# Computed interface variants of a minibinder against a PPC domain-containing protein

## The target surface and the starting binder

The surface covered by the binder was built mainly from strands, with a helix at its edge. It brought together aromatic rings, acidic and basic side chains, and exposed stretches of backbone able to hydrogen bond. It belongs to a PPC domain-containing protein from Bacillota, and the sequence used may be a single domain of that protein. All structures and all effects on binding described here were computed by a prediction model; none was measured in a laboratory.

Target sequence: MKCKKFGGTLVLRVDRGEELIQSIQNACERENVKFGSITGLGAVDHAVVGLYRVAEHRYYSNTFDGEMELTSLVGSVTEMSGRTYLHLHANFATADGQVVGGHLNEAVVSGTGEIFIQIIGGGLGRRADAVTGLNLFDL

Starting binder, a minibinder of 65 residues: SKMEPRVQAQIAQGNGIAGNIEILEEMAAELAAELARGAPDPAQTREDYRIVQRHIAELKRMKRV

Backbone model:
Amino acid sequence: MKCKKFGGTLVLRVDRGEELIQSIQNACERENVKFGSITGLGAVDHAVVGLYRVAEHRYYSNTFDGEMELTSLVGSVTEMSGRTYLHLHANFATADGQVVGGHLNEAVVSGTGEIFIQIIGGGLGRRADAVTGLNLFDL
Amino acid sequence: SKMEPRVQAQIAQGNGIAGNIEILEEMAAELAAELARGAPDPAQTREDYRIVQRHIAELKRMKRV
Repeated sequence: MKCKKFGGTLVLRVDRGEELIQSIQNACERENVKFGSITGLGAVDHAVVGLYRVAEHRYYSNTFDGEMELTSLVGSVTEMSGRTYLHLHANFATADGQVVGGHLNEAVVSGTGEIFIQIIGGGLGRRADAVTGLNLFDL
Repeated sequence: SKMEPRVQAQIAQGNGIAGNIEILEEMAAELAAELARGAPDPAQTREDYRIVQRHIAELKRMKRV
């Protein structure tokens, strides 16, 4: 993965065979990003996505293989327990014209990944919430 | 025990498969240390450890790279 800073934005090129979340994590750690917004697009051949059912406190996962267009990647980078905390959702267009997606757990680049991380000044932490079981923005 | 819902929530929001493995391995290490120094409820701590280890194994099987 290649990463360059342009003003307050990190621009990543994620290369074929590389994983998107690990690439974003590594870039944020290298540049000491504590708070920001993330957008991206690209081409992948493997994706793991899911849905969290709050009432059940349970995550449901789906795996998709084959060439897909990453049509949207959205998310945030925050801090939790002194570490980078990524929260990413994505949509993928399949060869038969369907769109699949959810909370992103893994995506492997087959073409290229174009990722933008807009660094926000200050910092934002996470707060564990007993009702949802989720780590919420600490606002 | 609230360990199963806690692990499910971590997977739902977390740092992807690789990052979730790291966090769960740290949780397992803390539970093992608690057992070694005399956990107040060792049966519950062993069950929590088993839950965390099962999810680590599942995540490792899902990880492509």

In the starting model, helix 1 of the binder lay across target residues Tyr52, Arg58, Tyr59 and Gly133. Binder Ala12 packed against Tyr52 and Tyr59, and its backbone hydrogen bonded to His103. Binder Gln13 packed against Tyr85, Leu134 and Asn135, while binder Asn15, in the following loop, used its side chain to hydrogen bond to the backbone of Leu86. On helix 2, binder Ile17 met Asn105 and Glu106, and binder Glu26 formed a salt bridge with Arg83. Near the C-terminus, binder Arg64 paired with Asp65 and also contacted His46. This design was the first parent.

## Ala9 to leucine, Gln13 to glutamate, Arg64 to histidine

The interaction between the target and the variant with leucine in place of Ala9, glutamate in place of Gln13 and histidine in place of Arg64 was predicted to suffer greatly, and the parent was kept. In the parent, Ala9 packed on target Gly133, Gln13 hydrogen bonded to the backbone of Asn135, and Arg64 formed a salt bridge with Asp65. The model gave no reliable placement for the variant. Weakening the positive charge opposite Asp65 may have contributed, but the replacements were not separated.

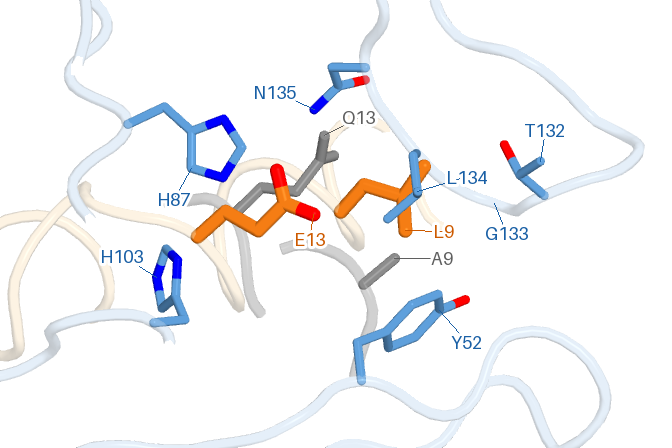
Glutamate in place of Gln13 and leucine in place of Ala9, laid onto the parent pose near target Gly133, Leu134 and Asn135, with old side chains gray, new ones orange and target residues blue. Throughout, dashed lines are the polar contacts of just the one model drawn; the discussion ignores those that don't recur across predictions.

## Ile17 to glutamate, Glu26 to glutamine

Glutamate in place of Ile17 together with glutamine in place of Glu26, both on helix 2, likely disfavored complex formation strongly, according to the model. The parent stayed. Ile17 had packed on target Asn105 and Glu106, and Glu26 had formed a salt bridge with Arg83. No dependable pose was obtained for the variant. A plausible reason is that Glu17 would have set a second negative charge beside Glu106, although the loss at position 26 could also have mattered.

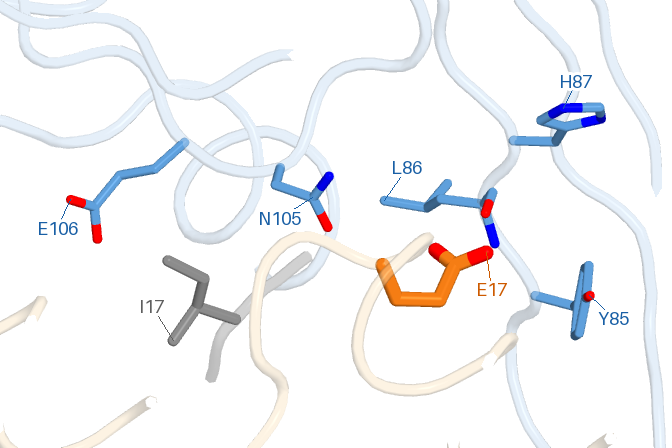
Glutamate in place of Ile17, laid onto the parent pose beside target Asn105 and Glu106.

## Lys63 to glycine

For the variant with glycine in place of Lys63, in the C-terminal loop, predicted target affinity was similar to that of the parent, which was retained. Lys63 had made only a marginal contact with target Glu106; Gly63 lay just within reach of His46 and Glu106. Elsewhere, binder Met62 now packed on Ser61 and Arg64 gained a salt bridge with Asp45. The lysine side chain probably contributed little here.

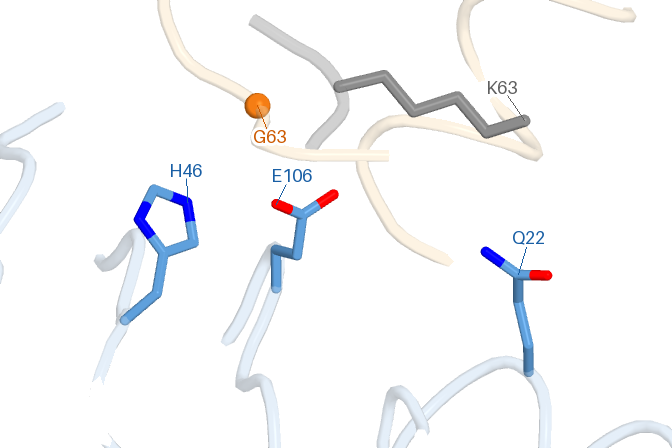
Glycine in place of Lys63, near target His46 and Glu106.

## Ala18 to leucine, Glu26 to lysine

Introducing leucine in place of Ala18 and lysine in place of Glu26 was predicted to lower the binder's affinity for the target, and the parent was unchanged. Ala18 had only grazed target Gln22, whereas Glu26 had paired with Arg83. The variant had no trustworthy pose. Lysine would have faced Arg83 with a like charge, a likely but unisolated cause.

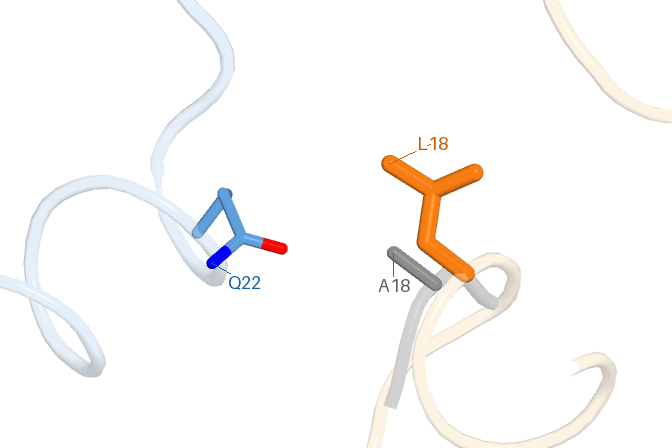
Leucine in place of Ala18, near target Gln22.

## Met62 to glutamine

The interaction between the target and the variant with glutamine in place of Met62, at the end of helix 3, was predicted to benefit, and this variant became the new parent. Met62 had touched target Val48, Ser61 and Glu106 only lightly. Gln62 packed on Val48, and its backbone hydrogen bonded to His46. At a distance, the side chain of binder Gln13 gained a hydrogen bond to the backbone of Gly133, and Asn15 packed on Gln25 and Leu86. This was a single replacement, so the gain belonged to it, but the contacts did not show why the glutamine side chain itself should help.

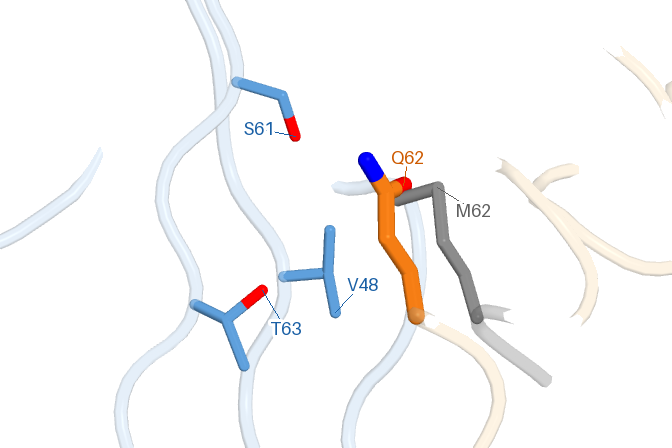
Glutamine in place of Met62, near target Val48 and Ser61.

## Ile11 to tryptophan, Lys63 to glycine

Tryptophan in place of Ile11, on helix 1, with glycine in place of Lys63 likely disfavored complex formation by a large margin in the model. The parent, carrying Gln62, was kept. Ile11 had packed on target Tyr59, and Lys63 had barely reached Glu106. The variant's placement was too uncertain to read. Gly63 alone had been nearly neutral in the starting design, which drew suspicion to the larger Trp11 without proving its role.

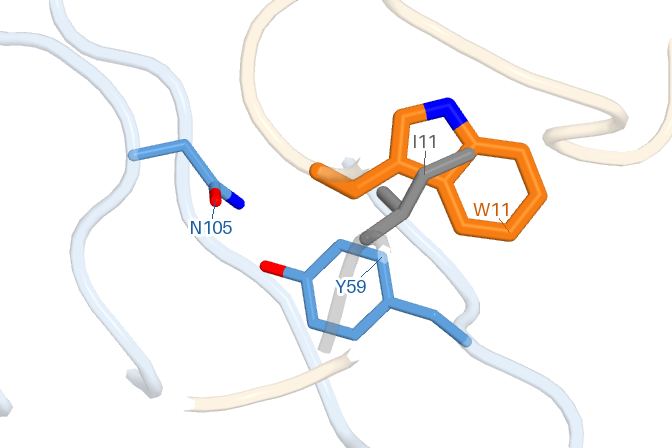
Tryptophan in place of Ile11, near target Tyr59 and Asn105.

## Asn15 to glutamate, Glu22 to tyrosine, Gln62 to methionine

For the variant with glutamate in place of Asn15, tyrosine in place of Glu22 and methionine in place of Gln62, predicted target affinity was lower than that of the parent, which remained in place. Asn15 had hydrogen bonded through its side chain to the backbone of Thr84 and Leu86; Glu15 only skimmed Ile21 and Tyr85. Tyr22 made no lasting contact, and the salt bridges from binder Glu22 and Glu26 to Arg83 were both gone. Met62 kept the backbone hydrogen bond to His46 and packed on Val48 and Ser61, while binder Val65 gained packing on Val108. Lost charge pairing at Arg83 may explain part of the decline.

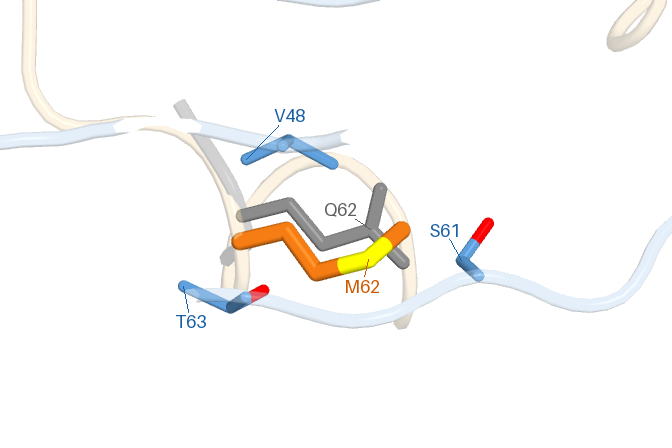
Methionine in place of Gln62, near target Val48 and Ser61.

## Ala12 to arginine, Glu26 to aspartate, Gln62 to arginine

Introducing arginine in place of Ala12, aspartate in place of Glu26 and arginine in place of Gln62 was predicted to lower the binder's affinity for the target severely. The parent stood. Ala12 had packed against target Tyr52 and Tyr59, Glu26 had paired with Arg83, and Gln62 had packed on Val48. No settled pose emerged. A long, charged side chain at position 12 probably fitted poorly where alanine had packed, though the other replacements may have added to the loss.

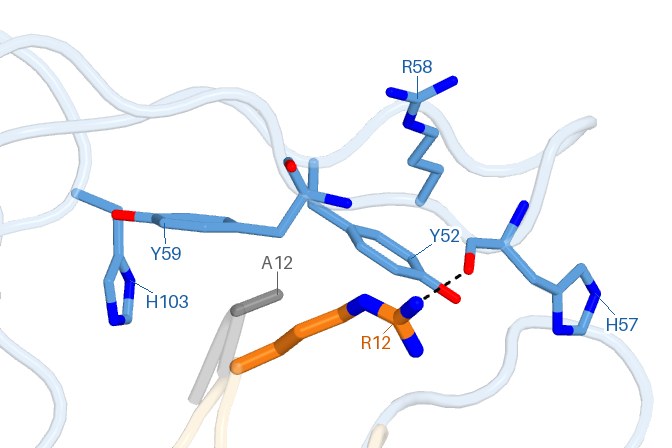
Arginine in place of Ala12, near target Tyr52, Tyr59 and His103.

## Arg64 to asparagine, Val65 to asparagine

The interaction between the target and the variant with asparagine in place of both Arg64 and Val65, in the C-terminal loop, was predicted to suffer greatly, leaving the parent as it was. Arg64 had formed salt bridges with target Asp45 and Asp65 and packed on His46 and Val108; Val65 had packed on Glu19. The model could not place the variant with confidence. Neutral asparagine could not replace the charge pairing of arginine, a likely contributor.

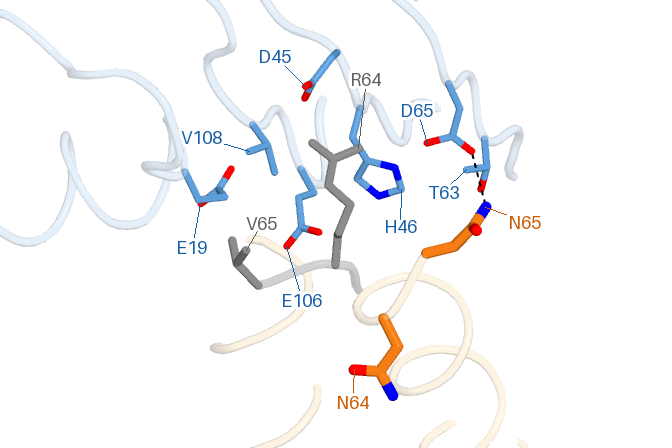
Asparagine in place of Arg64 and Val65, near target Glu19, Asp45, Asp65 and Val108.

## Gln13 to lysine

Lysine in place of Gln13, on helix 1, likely disfavored complex formation strongly in the model, and the parent was retained. The glutamine side chain had hydrogen bonded to the backbone of target Gly133 and Asn135 and packed on Leu134 and Asn135. The variant yielded no firm pose. As the only replacement, Lys13 accounted for the loss; its longer, positively charged side chain was probably a poor substitute for neutral glutamine.

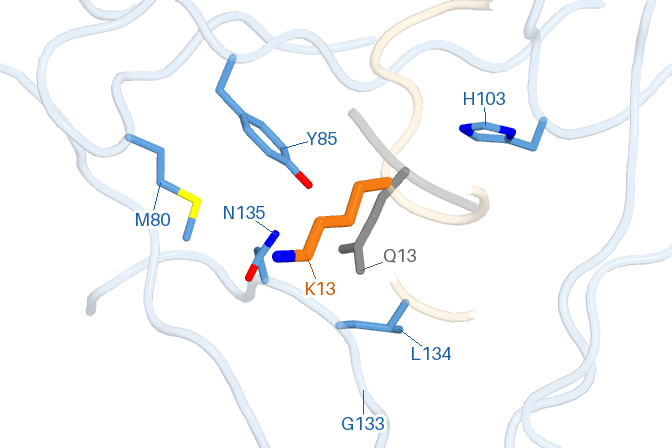
Lysine in place of Gln13, laid onto the parent pose near target Gly133, Leu134 and Asn135.

## Gln13 to tyrosine

For the variant with tyrosine in place of Gln13, predicted target affinity was lower than that of the parent, which was kept. Tyr13 packed on target Tyr52, His87 and Leu134, and its backbone hydrogen bonded to Tyr85. The side-chain hydrogen bonds of Gln13 to the backbone of Gly133 and Asn135 disappeared. Binder Pro5 also lost its packing on His57, and Ala9 its packing on Tyr52 and Gly133. The bulky ring probably gained aromatic contact at the expense of its neighbors.

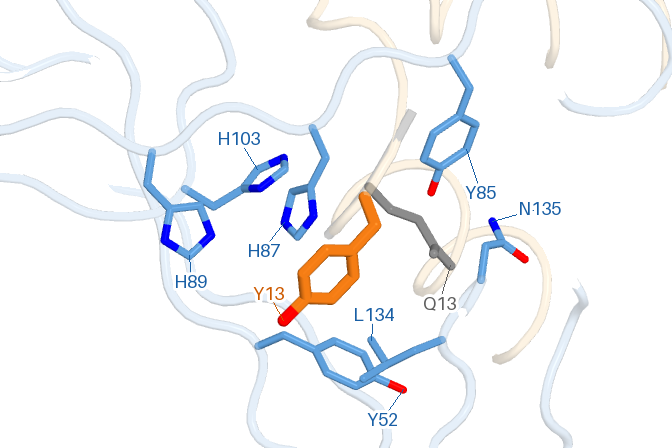
Tyrosine in place of Gln13, near target Tyr52, Tyr85, His87 and Leu134.

## Ala18 to leucine, Glu22 to glycine

Introducing leucine in place of Ala18 and glycine in place of Glu22, both on helix 2, was predicted to lower the binder's affinity for the target severely. The parent did not change. Leu18 packed on target Gln22, a fuller contact than alanine had made, but Gly22 could not keep the salt bridge with Arg83. Binder Asn15 lost its packing on Gln25, and Arg64 lost its hydrogen bond to the backbone of Asp45. The missing acidic side chain may have outweighed the added packing.

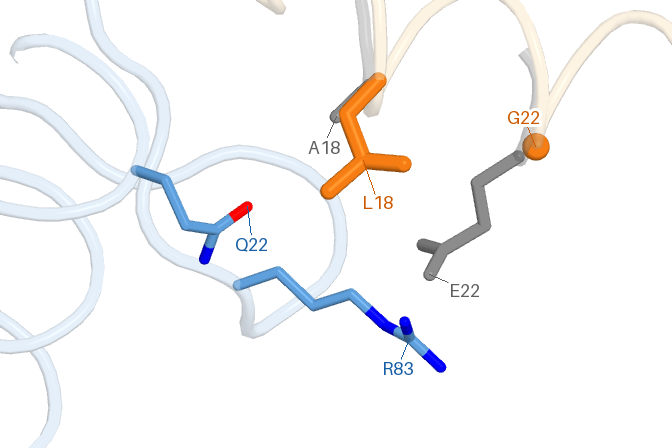
Leucine in place of Ala18 and glycine in place of Glu22, near target Gln22 and Arg83.

## Ala12 to arginine, Ile17 to valine

The interaction between the target and the variant with arginine in place of Ala12 and valine in place of Ile17 was predicted to suffer greatly, so the parent remained. Ala12 had packed on target Tyr52 and Tyr59, and Ile17 on Val48, Asn105 and Glu106. The variant's pose was not reliable. The size and charge of Arg12 were again a plausible cause, while the effect of the milder change to valine could not be separated.

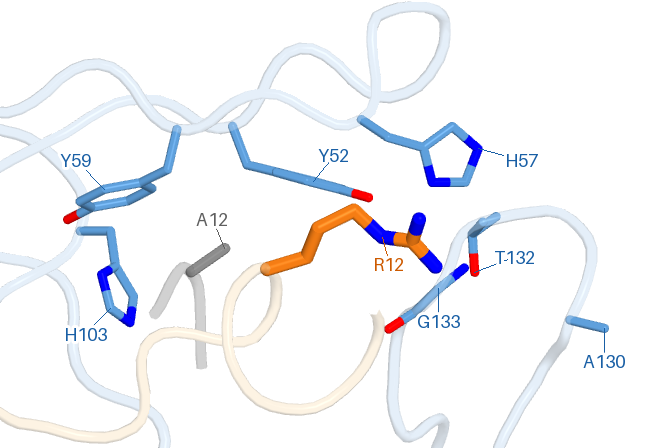
Arginine in place of Ala12, laid onto the parent pose near target Tyr52, Tyr59 and His103.

## Ile11 to methionine, Glu22 to valine

Methionine in place of Ile11 with valine in place of Glu22 likely disfavored complex formation by a wide margin in the model, and the parent was kept. Met11 still packed on target Tyr59, as isoleucine had. Val22 found no stable partner, ending the salt bridge with Arg83, and the side chain of binder Asn15 lost its hydrogen bonds to the backbone of Thr84 and Leu86. Loss of the charge at position 22 was a likely factor.

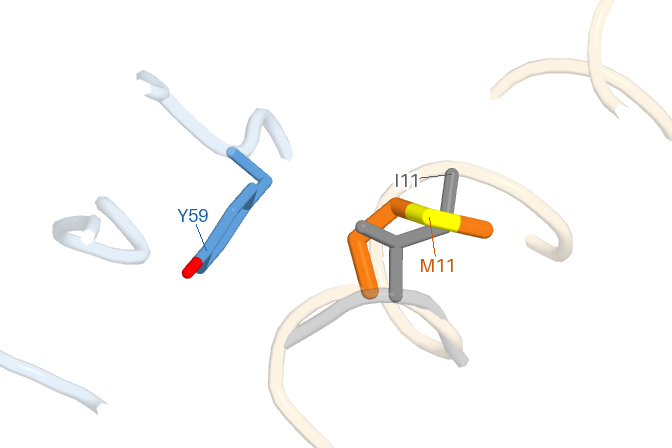
Methionine in place of Ile11, near target Tyr59.

## Ile17 to tyrosine

For the variant with tyrosine in place of Ile17, on helix 2, predicted target affinity was far lower than that of the parent, which was retained. Ile17 had packed on target Val48, Asn105 and Glu106 and shared a backbone-to-backbone hydrogen bond with Asn105. No convincing pose was found for Tyr17. The replacement acted alone, and the larger, more polar side chain probably did not suit the space isoleucine had filled.

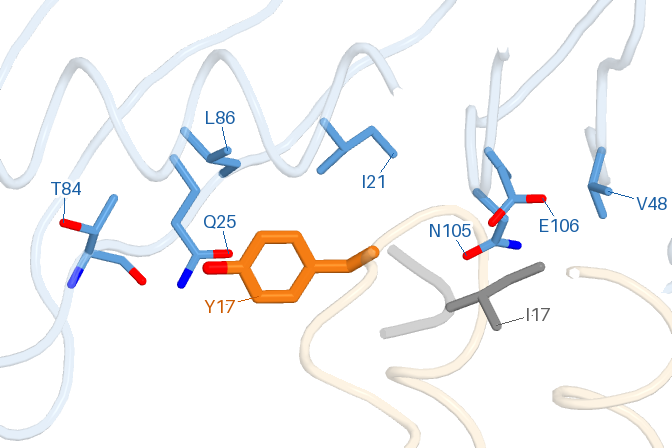
Tyrosine in place of Ile17, laid onto the parent pose near target Val48, Asn105 and Glu106.

## Pro5 to aspartate, Gln8 to histidine, Lys63 to glycine

Introducing aspartate in place of Pro5, histidine in place of Gln8 and glycine in place of Lys63 was predicted to raise the binder's affinity for the target, and this variant became the new parent. Asp5 packed on target His57, as proline had. His8 kept the packing on Arg58 and the side-chain hydrogen bond to the backbone of Tyr59, and added packing on Tyr59. Gly63 remained marginal. The backbones of binder Ile11 and Gln13 gained hydrogen bonds to Asn105 and His103, though Ala9 lost its packing on Tyr52 and Gly133. An acidic side chain beside His57 may have been favorable, but the gain could not be divided among the replacements.

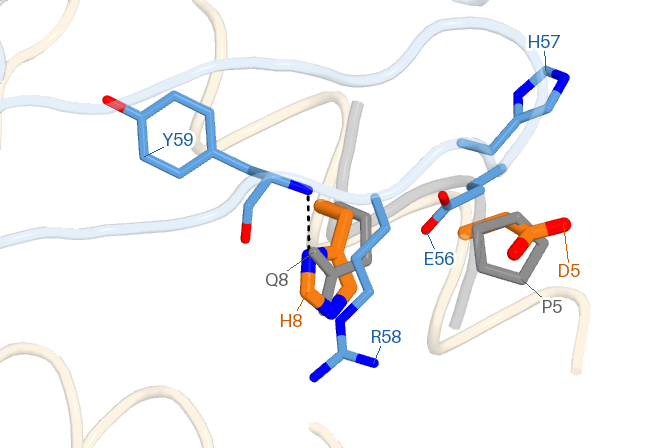
Histidine in place of Gln8 and aspartate in place of Pro5, near target His57, Arg58 and Tyr59.

## Ile17 to arginine, Arg64 to threonine

The interaction between the target and the variant with arginine in place of Ile17 and threonine in place of Arg64 was predicted to suffer, and the parent carrying Asp5, His8, Gln62 and Gly63 was kept. Arg17 formed a salt bridge with target Glu106 and kept backbone hydrogen bonding to Asn105, but lost the packing on Val48. Thr64 only brushed His46, and the salt bridges to Asp45 and Asp65 vanished. The new charge pair probably did not compensate for those given up at position 64.

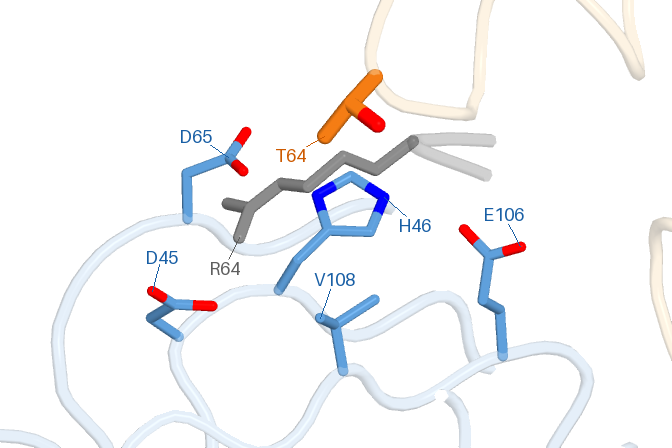
Threonine in place of Arg64, near target Asp45, His46 and Asp65.

## Ile11 to tryptophan, Glu34 to glutamine

Tryptophan in place of Ile11 with glutamine in place of Glu34 likely favored complex formation in the model, and this variant became the parent. Trp11 packed on target Tyr59 and Ser61, a broader contact than isoleucine's, and kept the backbone hydrogen bond to Asn105. Position 34, on helix 2, made no steady target contact before or after. Binder Ala9 regained packing on Tyr52, although His8 lost its packing on Tyr59. The larger aromatic surface may have helped. Trp11 had fared badly in an earlier parent, and the contacts did not establish why the outcome differed.

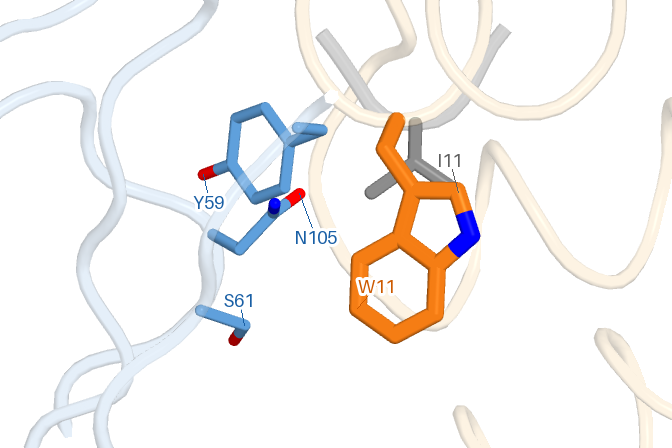
Tryptophan in place of Ile11, near target Tyr59, Ser61 and Asn105.

## The final design

The last variant was the overall best, with a predicted affinity far above that of the starting binder. It carried Asp5, His8, Trp11, Gln34, Gln62 and Gly63, and its interface was modelled with confidence.

Final binder sequence: SKMEDRVHAQWAQGNGIAGNIEILEEMAAELAAQLARGAPDPAQTREDYRIVQRHIAELKRQGRV

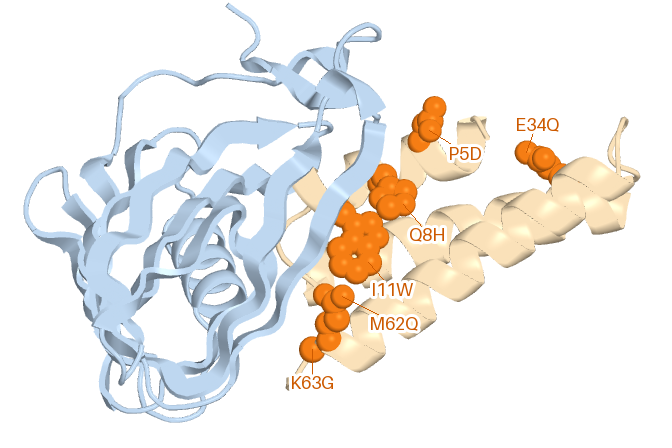
The whole final complex, with the target pale blue, the binder pale orange and the side chains that differ from the start shown as orange spheres.

## What this target wants from a binder

The predictions favored a helix 1 that combined small, polar and aromatic side chains. Position 13 called for glutamine: lysine and tyrosine each lowered predicted affinity alone, and glutamate did so in company. Alanine suited position 12, beside target Tyr52 and Tyr59; arginine appeared only in unfavorable combinations. Tryptophan at position 11 was favored in the final setting, but its benefit seemed to depend on the surrounding sequence. Aspartate at 5 and histidine at 8 were supported only as part of a group.

On helix 2, the predictions favored isoleucine at 17, against Val48, Asn105 and Glu106. Tyrosine failed there alone, and charged residues or valine failed in combinations. Acidic residues at 22 and 26 suited Arg83, and their loss or alteration is best avoided, though no such change was tested alone. Asparagine at 15 offered hydrogen bonds to the target backbone.

Near the C-terminus, arginine at 64 matched Asp45 and Asp65; histidine, asparagine and threonine all accompanied predicted losses, always with other changes. Glutamine at 62 was favored over methionine in a direct comparison, while position 63 tolerated glycine. In short, the predictions favored keeping the charge pairs and the compact packing, and reserving added bulk for places where the surrounding interface could accept it.